# Substitutions in a minibinder against a HEAT repeat domain-containing protein

The binder covers a surface of a HEAT repeat domain-containing protein from Oscillatoriophycideae that combines a helical stretch rich in basic side chains, nearby nonpolar residues and a loop near the end of the chain.

Target sequence: MTIITLEDIAQYRSQLSDLTEAKSALEAIADCEGDLEDAAISLAIQVGQQPDTSDYLDGLAKRCRVALCQDVFKEDLQNNQIAAAVKYLIQGKICPSILATPVVIYAVKQGVNKFCEPLNYQVKSNDN

Starting binder, 70 residues: NMILTEEQIIEVVKKLSEILMEDFGDEVKNNPKAEGFHFFQFKIFARERGIPEKYSEEIFKLAVKYVKEQ

A model of the two together, with the target as the first chain:
Amino acid sequence: MTIITLEDIAQYRSQLSDLTEAKSALEAIADCEGDLEDAAISLAIQVGQQPDTSDYLDGLAKRCRVALCQDVFKEDLQNNQIAAAVKYLIQGKICPSILATPVVIYAVKQGVNKFCEPLNYQVKSNDN
Amino acid sequence: NMILTEEQIIEVVKKLSEILMEDFGDEVKNNPKAEGFHFFQFKIFARERGIPEKYSEEIFKLAVKYVKEQ
């Protein structure tokens, strides 16, 4: 269960004011009193998805993890700036466009380093 | 310009199989129609870590095979 504040919603509305899908998602989040999981289920039903478990948003976020954890987004996400990552998910059709906003907010609220930790890997050096 | 040894390839295959299981779960085993999406995500993973594109298809196929055998 991840609940965001009215201050969070206002800040994200400011960041995403030019994205129709993000505005709709933030209205659903506000209607659910900041509950990201409930909002994501409601939005998924609206676009003909079939959310099948209580962890629907977590599963969707995992499907987006590789995309979100690219180096280009990490500093922004750590500073609670989500617009670039949201646009990337929408433009790349990596998840349903109306769900991109709750997915990115969920990742930020889990903690970016923690959310991306399963992808931490370097090819072990065999130089020479 | 990185050249991977056989042991490095095996280590990447094992790491990718862990990621596939963690992030996509049984979809890797049960939904072959999603394979293109999984491969796309792997190519992002590989690029971000400097793994040369020429290894991408081999590593991905081996990782999927490893997941299916678990």
């Amino acid at each position: 269960m991840t609940i965001i504040t009215l201050e969070d919603i206002a800040q994200y509305r400011s960041q995403l004011s030019d994205l129709t899908e993000a505005k709709s998602a933030l209205e659903a989040i506000a209607d659910c009193e900041g509950d990201l999981e409930d909002a994501a289920i409601s939005l998924a039903i609206q676009v003909g998805q079939q959310p099948d478990t209580s962890d629907y948003l977590d599963g969707l976020a995992k499907r987006c993890r590789v995309a979100l954890c690219q180096d280009v987004f990490k500093e922004d996400l750590q500073n609670n700036q989500i617009a670039a990552a949201v646009k990337y998910l929408i433009q790349g059709k990596i998840c349903p466009s109306i769900l991109a906003t709750p997915v990115v907010i969920y990742a930020v609220k889990q903690g970016v380093n923690k959310f991306c930790e399963p992808l931490n890997y370097q090819v072990k050096s065999n130089d020479n | 310009n990185m050249i991977l040894t056989e042991e490095q390839i095996i280590e990447v295959v094992k790491k990718l199989s862990e990621i596939l299981m963690e992030d996509f779960g049984d979809e890797v085993k049960n939904n072959p129609k999603a394979e293109g999406f999984h491969f796309f995500q792997f190519k992002i993973f590989a690029r971000e870590r400097g793994i040369p594109e020429k290894y991408s298809e081999e590593i991905f196929k081996l990782a999927v095979k490893y997941v299916k055998e678990q």

Binder helix 1 runs from target loop residues Tyr121 to Asn126 across to target Lys62 and Arg65. Helix 2 meets target Arg63, and helix 3 covers target Val66, Gln70 and Ile94.

Every structure and outcome here reflects how a prediction model sees the interface, and none comes from an experiment. Each candidate is made from and compared with the parent sequence, the best design up to that point.

## F37D

F37D is predicted to destabilize the complex severely. In the parent, binder Phe37 rests against target Arg63 and Ile94, whereas the candidate cannot be placed reliably. Aspartate could in principle pair with arginine, but this site appears to need the ring's nonpolar bulk.

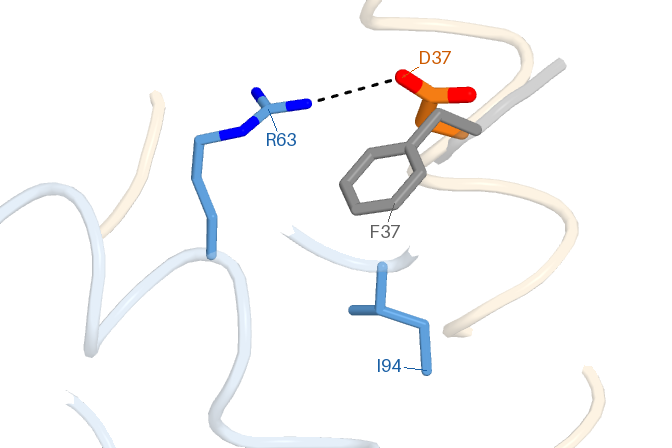
F37D beside target Arg63 and Ile94, with the old side chain gray, the new one orange and target residues blue. These views use one predicted model apiece and draw its polar contacts as dashes; the text counts only contacts that most of the models share.

## E11Q and E22D

With E11Q and E22D, the candidate is about as likely to bind, by the model, and the parent stays. Binder position 11 trades packing on target Lys124 for a glancing contact with Tyr121. The shorter Asp22 loses salt bridges to target Lys62 and Arg65, suggesting that these are dispensable.

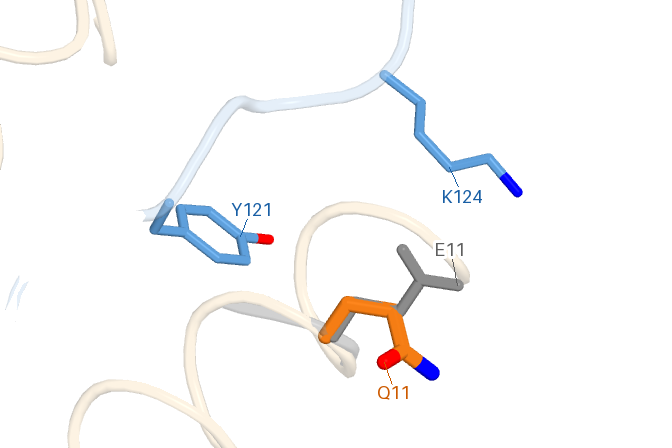
E11Q with target Tyr121 and Lys124.

## D23Y and E27Q

D23Y with E27Q is expected to give a much weaker binder. The parent's Asp23 and Glu27 form salt bridges with target Arg65 and Arg63, respectively, and without them no dependable binding arrangement emerges. Removing acids opposite a basic patch is a plausible cause.

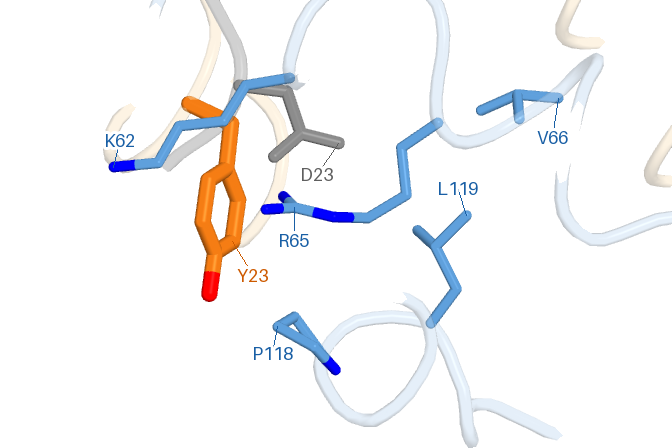
D23Y among target Lys62, Arg65, Val66, Pro118 and Leu119.

## L16F

L16F is predicted to stabilize the complex and joins the parent sequence. Neither leucine nor phenylalanine at this helix 1 position touches the target consistently, so contacts do not explain the gain. The larger ring may improve packing within the binder.

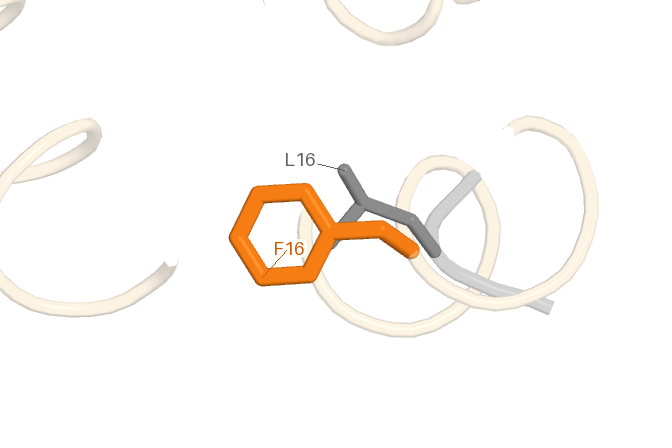
L16F, with no target residue close enough to be drawn.

## E11D and F24Y

Together, E11D and F24Y make the candidate more likely to bind, by the model, and both are carried forward. Binder Asp11 keeps the parent's salt bridge to target Lys124 and adds packing and a hydrogen bond with Tyr121. Binder Tyr24 lies against target Arg63 as phenylalanine did, while binder Gln41 loses its hydrogen bond to that arginine's backbone. The shorter acid may fit the loop better, but neither substitution is tested alone.

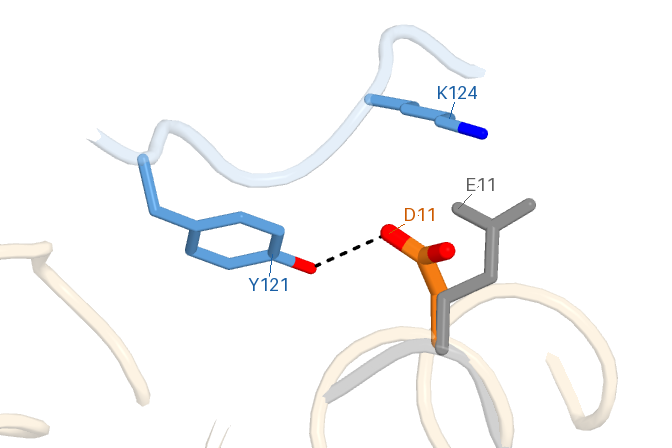
E11D next to target Tyr121 and Lys124.

## F37Q and E48R

The candidate carrying F37Q and E48R is far less likely to bind, by the model. It has no well-defined placement, having lost the ring on target Ile94 and the glutamate that engages target Gln70 and the Asp71 backbone. Any benefit from putting a positive charge near Asp71 appears insufficient to compensate.

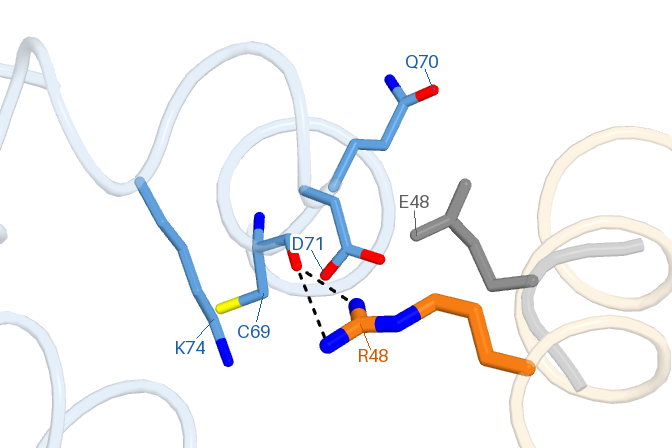
E48R near target Cys69, Gln70, Asp71 and Lys74.

## E27T and R47N

A large destabilization of the complex is predicted for E27T with R47N. In the parent, Glu27 pairs with target Arg63 and Arg47 hydrogen-bonds to target Gln70. Both replacements are shorter and neutral and may not reach those partners, although the candidate's structure is too uncertain to tell.

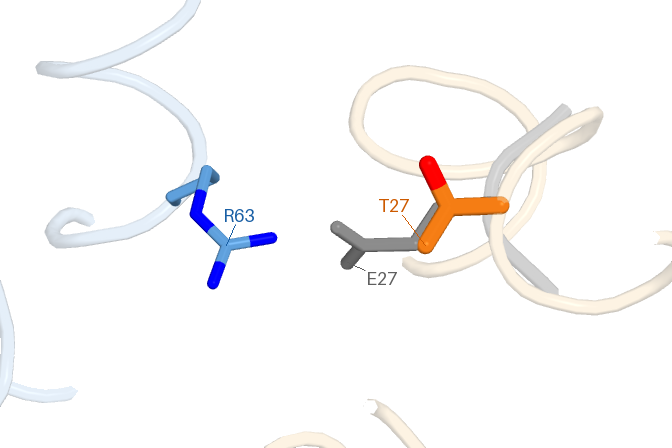
E27T and target Arg63, with the candidate laid onto the parent's pose.

## V12Y and I44A

V12Y plus I44A yields what is expected to be a far weaker binder, with no trustworthy fit to the target. The parent's Val12 sits against target Tyr121, and its Ile44 against target Val66 and Gln70. Tyrosine may crowd the first site, alanine may leave a gap at the second, or both.

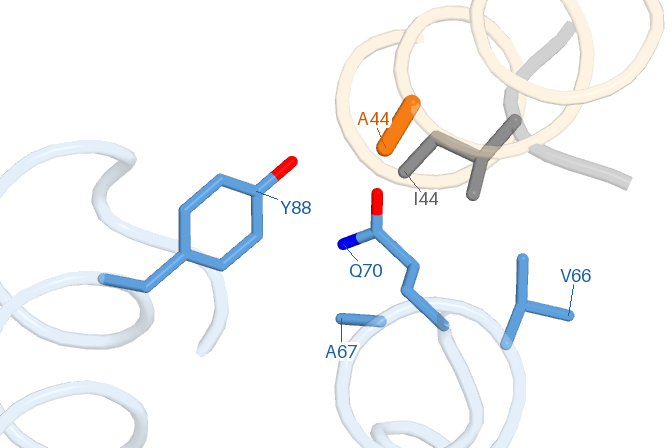
I44A facing target Val66, Ala67, Gln70 and Tyr88.

## K15L and D23Y

By the model, K15L and D23Y make binding much less likely. The parent's Lys15 hydrogen-bonds to the backbone of target Pro118, and its Asp23 pairs with target Arg65. Leucine's side chain cannot donate that bond and tyrosine lacks the charge, which may be why no convincing complex forms.

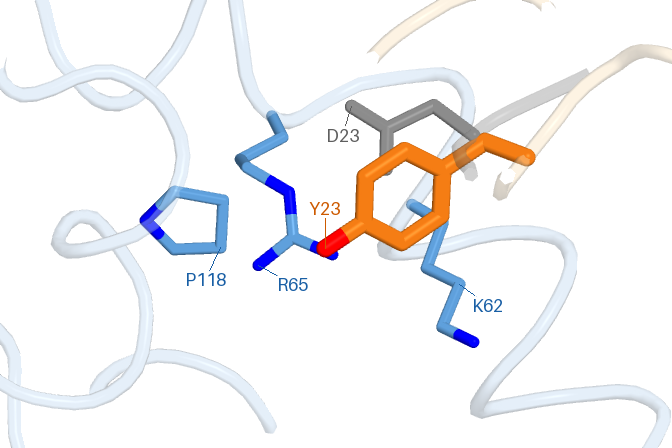
D23Y laid onto the parent's pose, with target Lys62, Arg65 and Pro118.

## E27G and F37S

Combining E27G and F37S is predicted to destabilize the complex greatly. Neither small residue holds a lasting contact, so the salt bridge to target Arg63 and the ring's packing on Arg63 and Ile94 disappear. A new hydrogen bond from binder Tyr24 to the Arg63 backbone does not appear to make up for them.

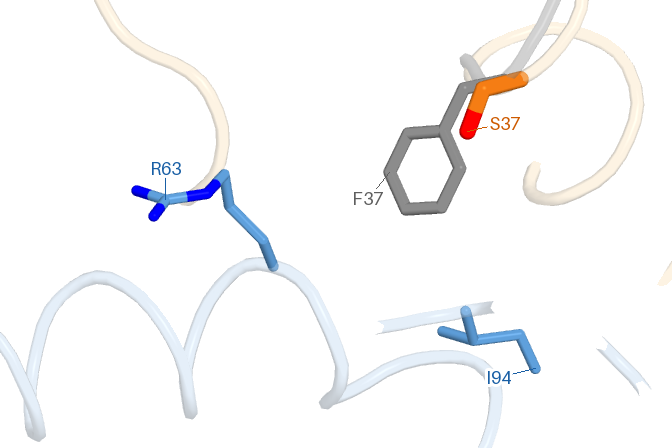
F37S with target Arg63 and Ile94.

## Q8L and E48D

A weaker binder is expected from Q8L with E48D. Binder Leu8 leans on target Lys124 but cannot reproduce glutamine's hydrogen bonds to the Lys124 backbone and Asn126. Binder Asp48 only grazes target Gln70 and Asp71, and binder Phe40 leaves target Ile94. Lost polarity and shorter reach could each contribute.

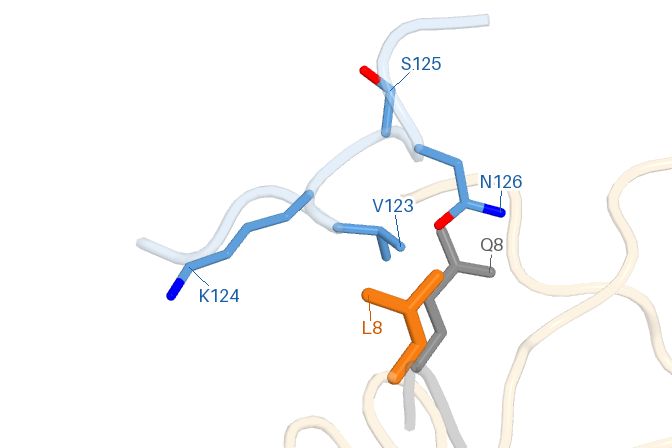
Q8L along target Val123, Lys124, Ser125 and Asn126.

## R47K and I51A

R47K and I51A leave the candidate much less likely to bind, by the model. Binder Lys47 keeps the charge but loses the hydrogen bond to target Gln70, and Ala51 scarcely reaches target Val123. Binder Arg49 gains contacts with target Tyr121 and Gln122, yet also approaches target Lys74, which may repel it.

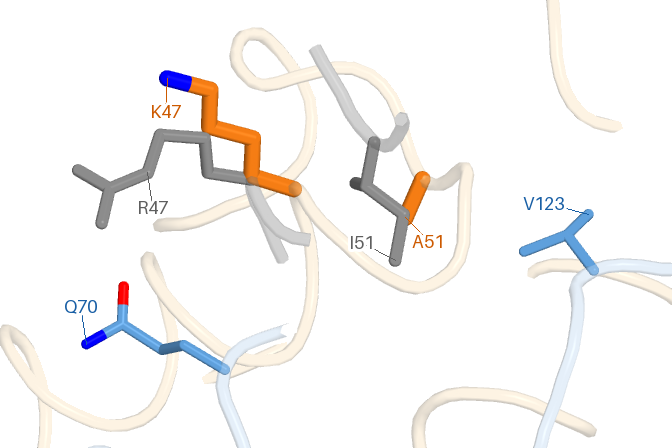
I51A and R47K with target Gln70 and Val123.

## E27I

E27I alone is predicted to destabilize the complex sharply. Isoleucine touches target Arg63 but cannot form a salt bridge. Although some contacts appear elsewhere, binder Phe37 comes away from Arg63 and binder Phe40 from target Ile94. Every candidate lacking Glu27 fares badly, which suggests that its charge matters.

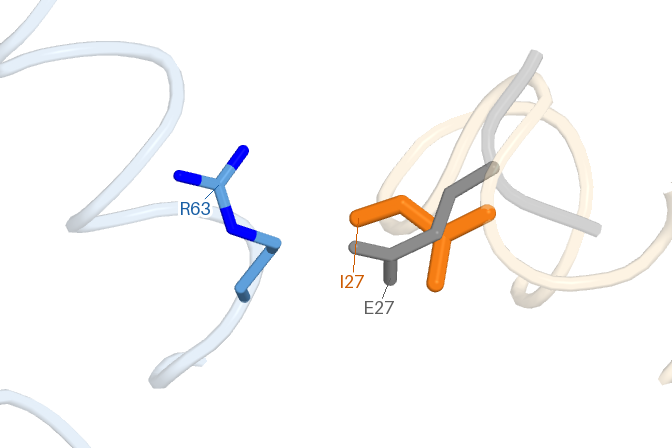
E27I beside target Arg63.

## K15R and F45H

With K15R and F45H, the design is expected to be a much weaker binder. Binder His45 adds packing on target Val66 and Leu119 and a hydrogen bond to Tyr121. However, binder Arg15 lacks the bond to the target Pro118 backbone, and binder Asp11 loses its hold on Tyr121. Those losses, or partial burial of a polar ring, may outweigh the added contacts.

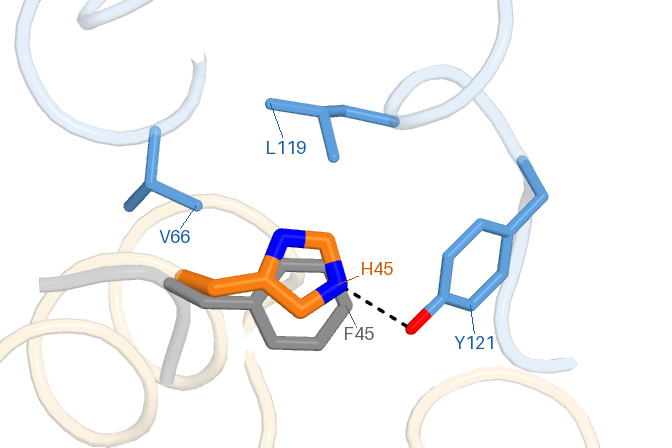
F45H among target Val66, Leu119 and Tyr121.

## E48S

E48S makes the candidate less likely to bind, by the model. Serine removes a negative charge near target Asp71, but gives up the hydrogen bond to its backbone and the packing on Gln70. Binder Phe40 also slips off target Ile94. Glutamate's reach seems worth the possible repulsion.

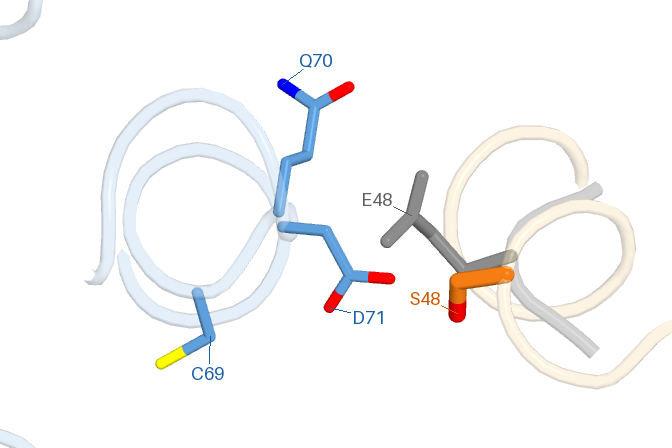
E48S near target Cys69, Gln70 and Asp71.

## D11Y and K15V

The prediction for D11Y with K15V is a strongly destabilized complex. Binder Tyr11 contacts target Gln122 and Val123 in place of Tyr121 and Lys124, while Val15 loses the hydrogen bond to the target Pro118 backbone. Binder Gln8 and Val12 also lose packing, consistent with a disturbed grip on the loop.

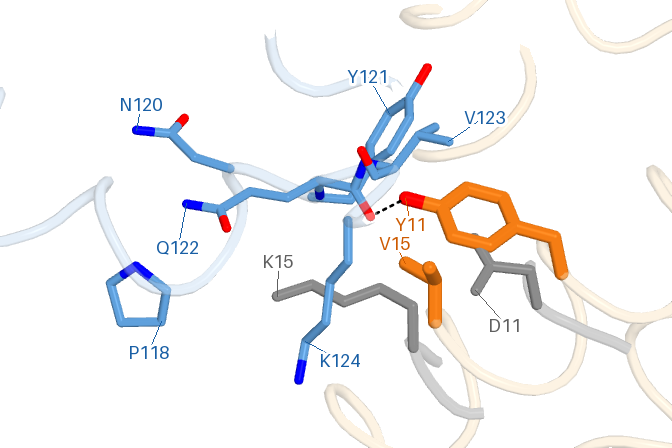
D11Y and K15V with target Pro118 and Asn120 through Lys124.

## V13A and Q41I

V13A with Q41I is expected to give a stronger binder, and both enter the parent sequence. Binder position 13 has no persistent target contact before or after. Binder Ile41 meets target Val66 as glutamine did, and a nonpolar side chain plausibly suits valine better, though its effect is not isolated. Elsewhere, binder Tyr24 gains a hydrogen bond to the target Arg63 backbone, while binder Phe37 and Phe45 lose packing on target Arg63 and Tyr121, respectively.

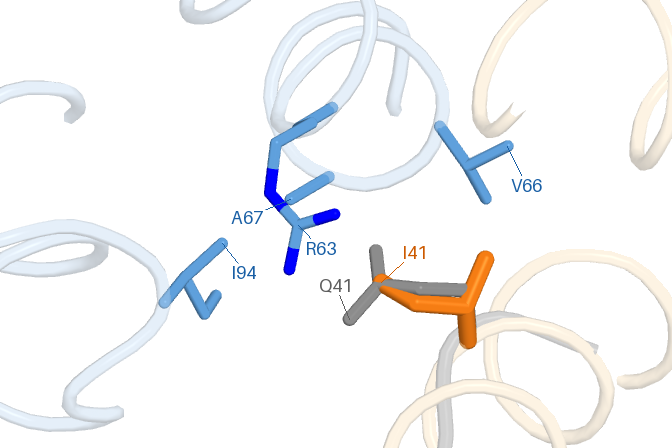
Q41I with target Arg63, Val66, Ala67 and Ile94.

## V12I and F40M

Predicted stability is essentially unchanged by V12I and F40M, so the parent is retained. Binder Ile12 keeps packing on target Tyr121 and reaches Val123, but loses a backbone hydrogen bond. Binder Met40 only brushes target Ile94. The effects may be small or may cancel.

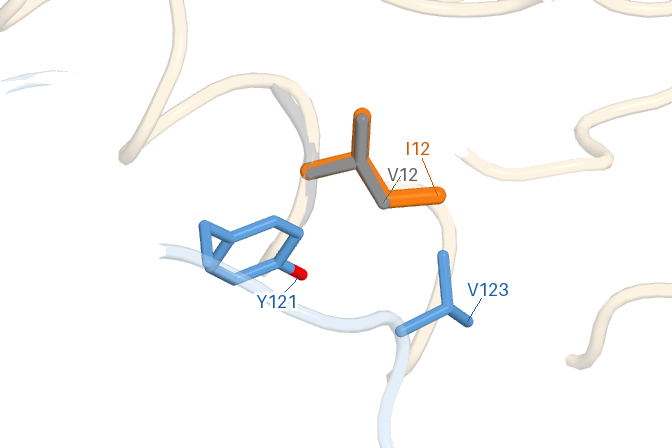
V12I beside target Tyr121 and Val123.

## What the predictions favor

The best design carries E11D, V13A, L16F, F24Y and Q41I. It is far more likely to bind than the starting design, by the model, and its interface is predicted with confidence.

Final sequence: NMILTEEQIIDVAKKFSEILMEDYGDEVKNNPKAEGFHFFIFKIFARERGIPEKYSEEIFKLAVKYVKEQ

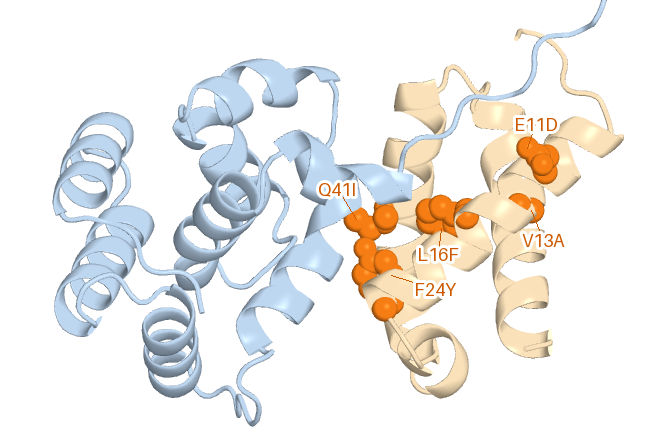
The final complex, with the target pale blue, the binder pale orange and side chains that differ from the start as orange spheres.

At the target's basic patch, the predictions favor binder acids, most clearly Glu27 opposite Arg63 and probably Asp23 opposite Arg65. Target Ile94 and Val66 appear to suit substantial nonpolar side chains: Phe37 above all and, judging from paired substitutions, Ile41 and Ile44. Near target Gln70, long polar side chains are preferred, namely Glu48 and possibly Arg47.

Along the target loop, the favored binder offers hydrogen bonds from Gln8, Asp11 and Lys15, with aliphatic packing at positions 12 and 51, although this evidence also comes from pairs. Away from the interface, phenylalanine is preferred to leucine at binder position 16.

The predictions argue against neutralizing binder Glu27, making position 37 small or polar, or shortening Glu48. They also caution against trading established hydrogen bonds and salt bridges for extra packing.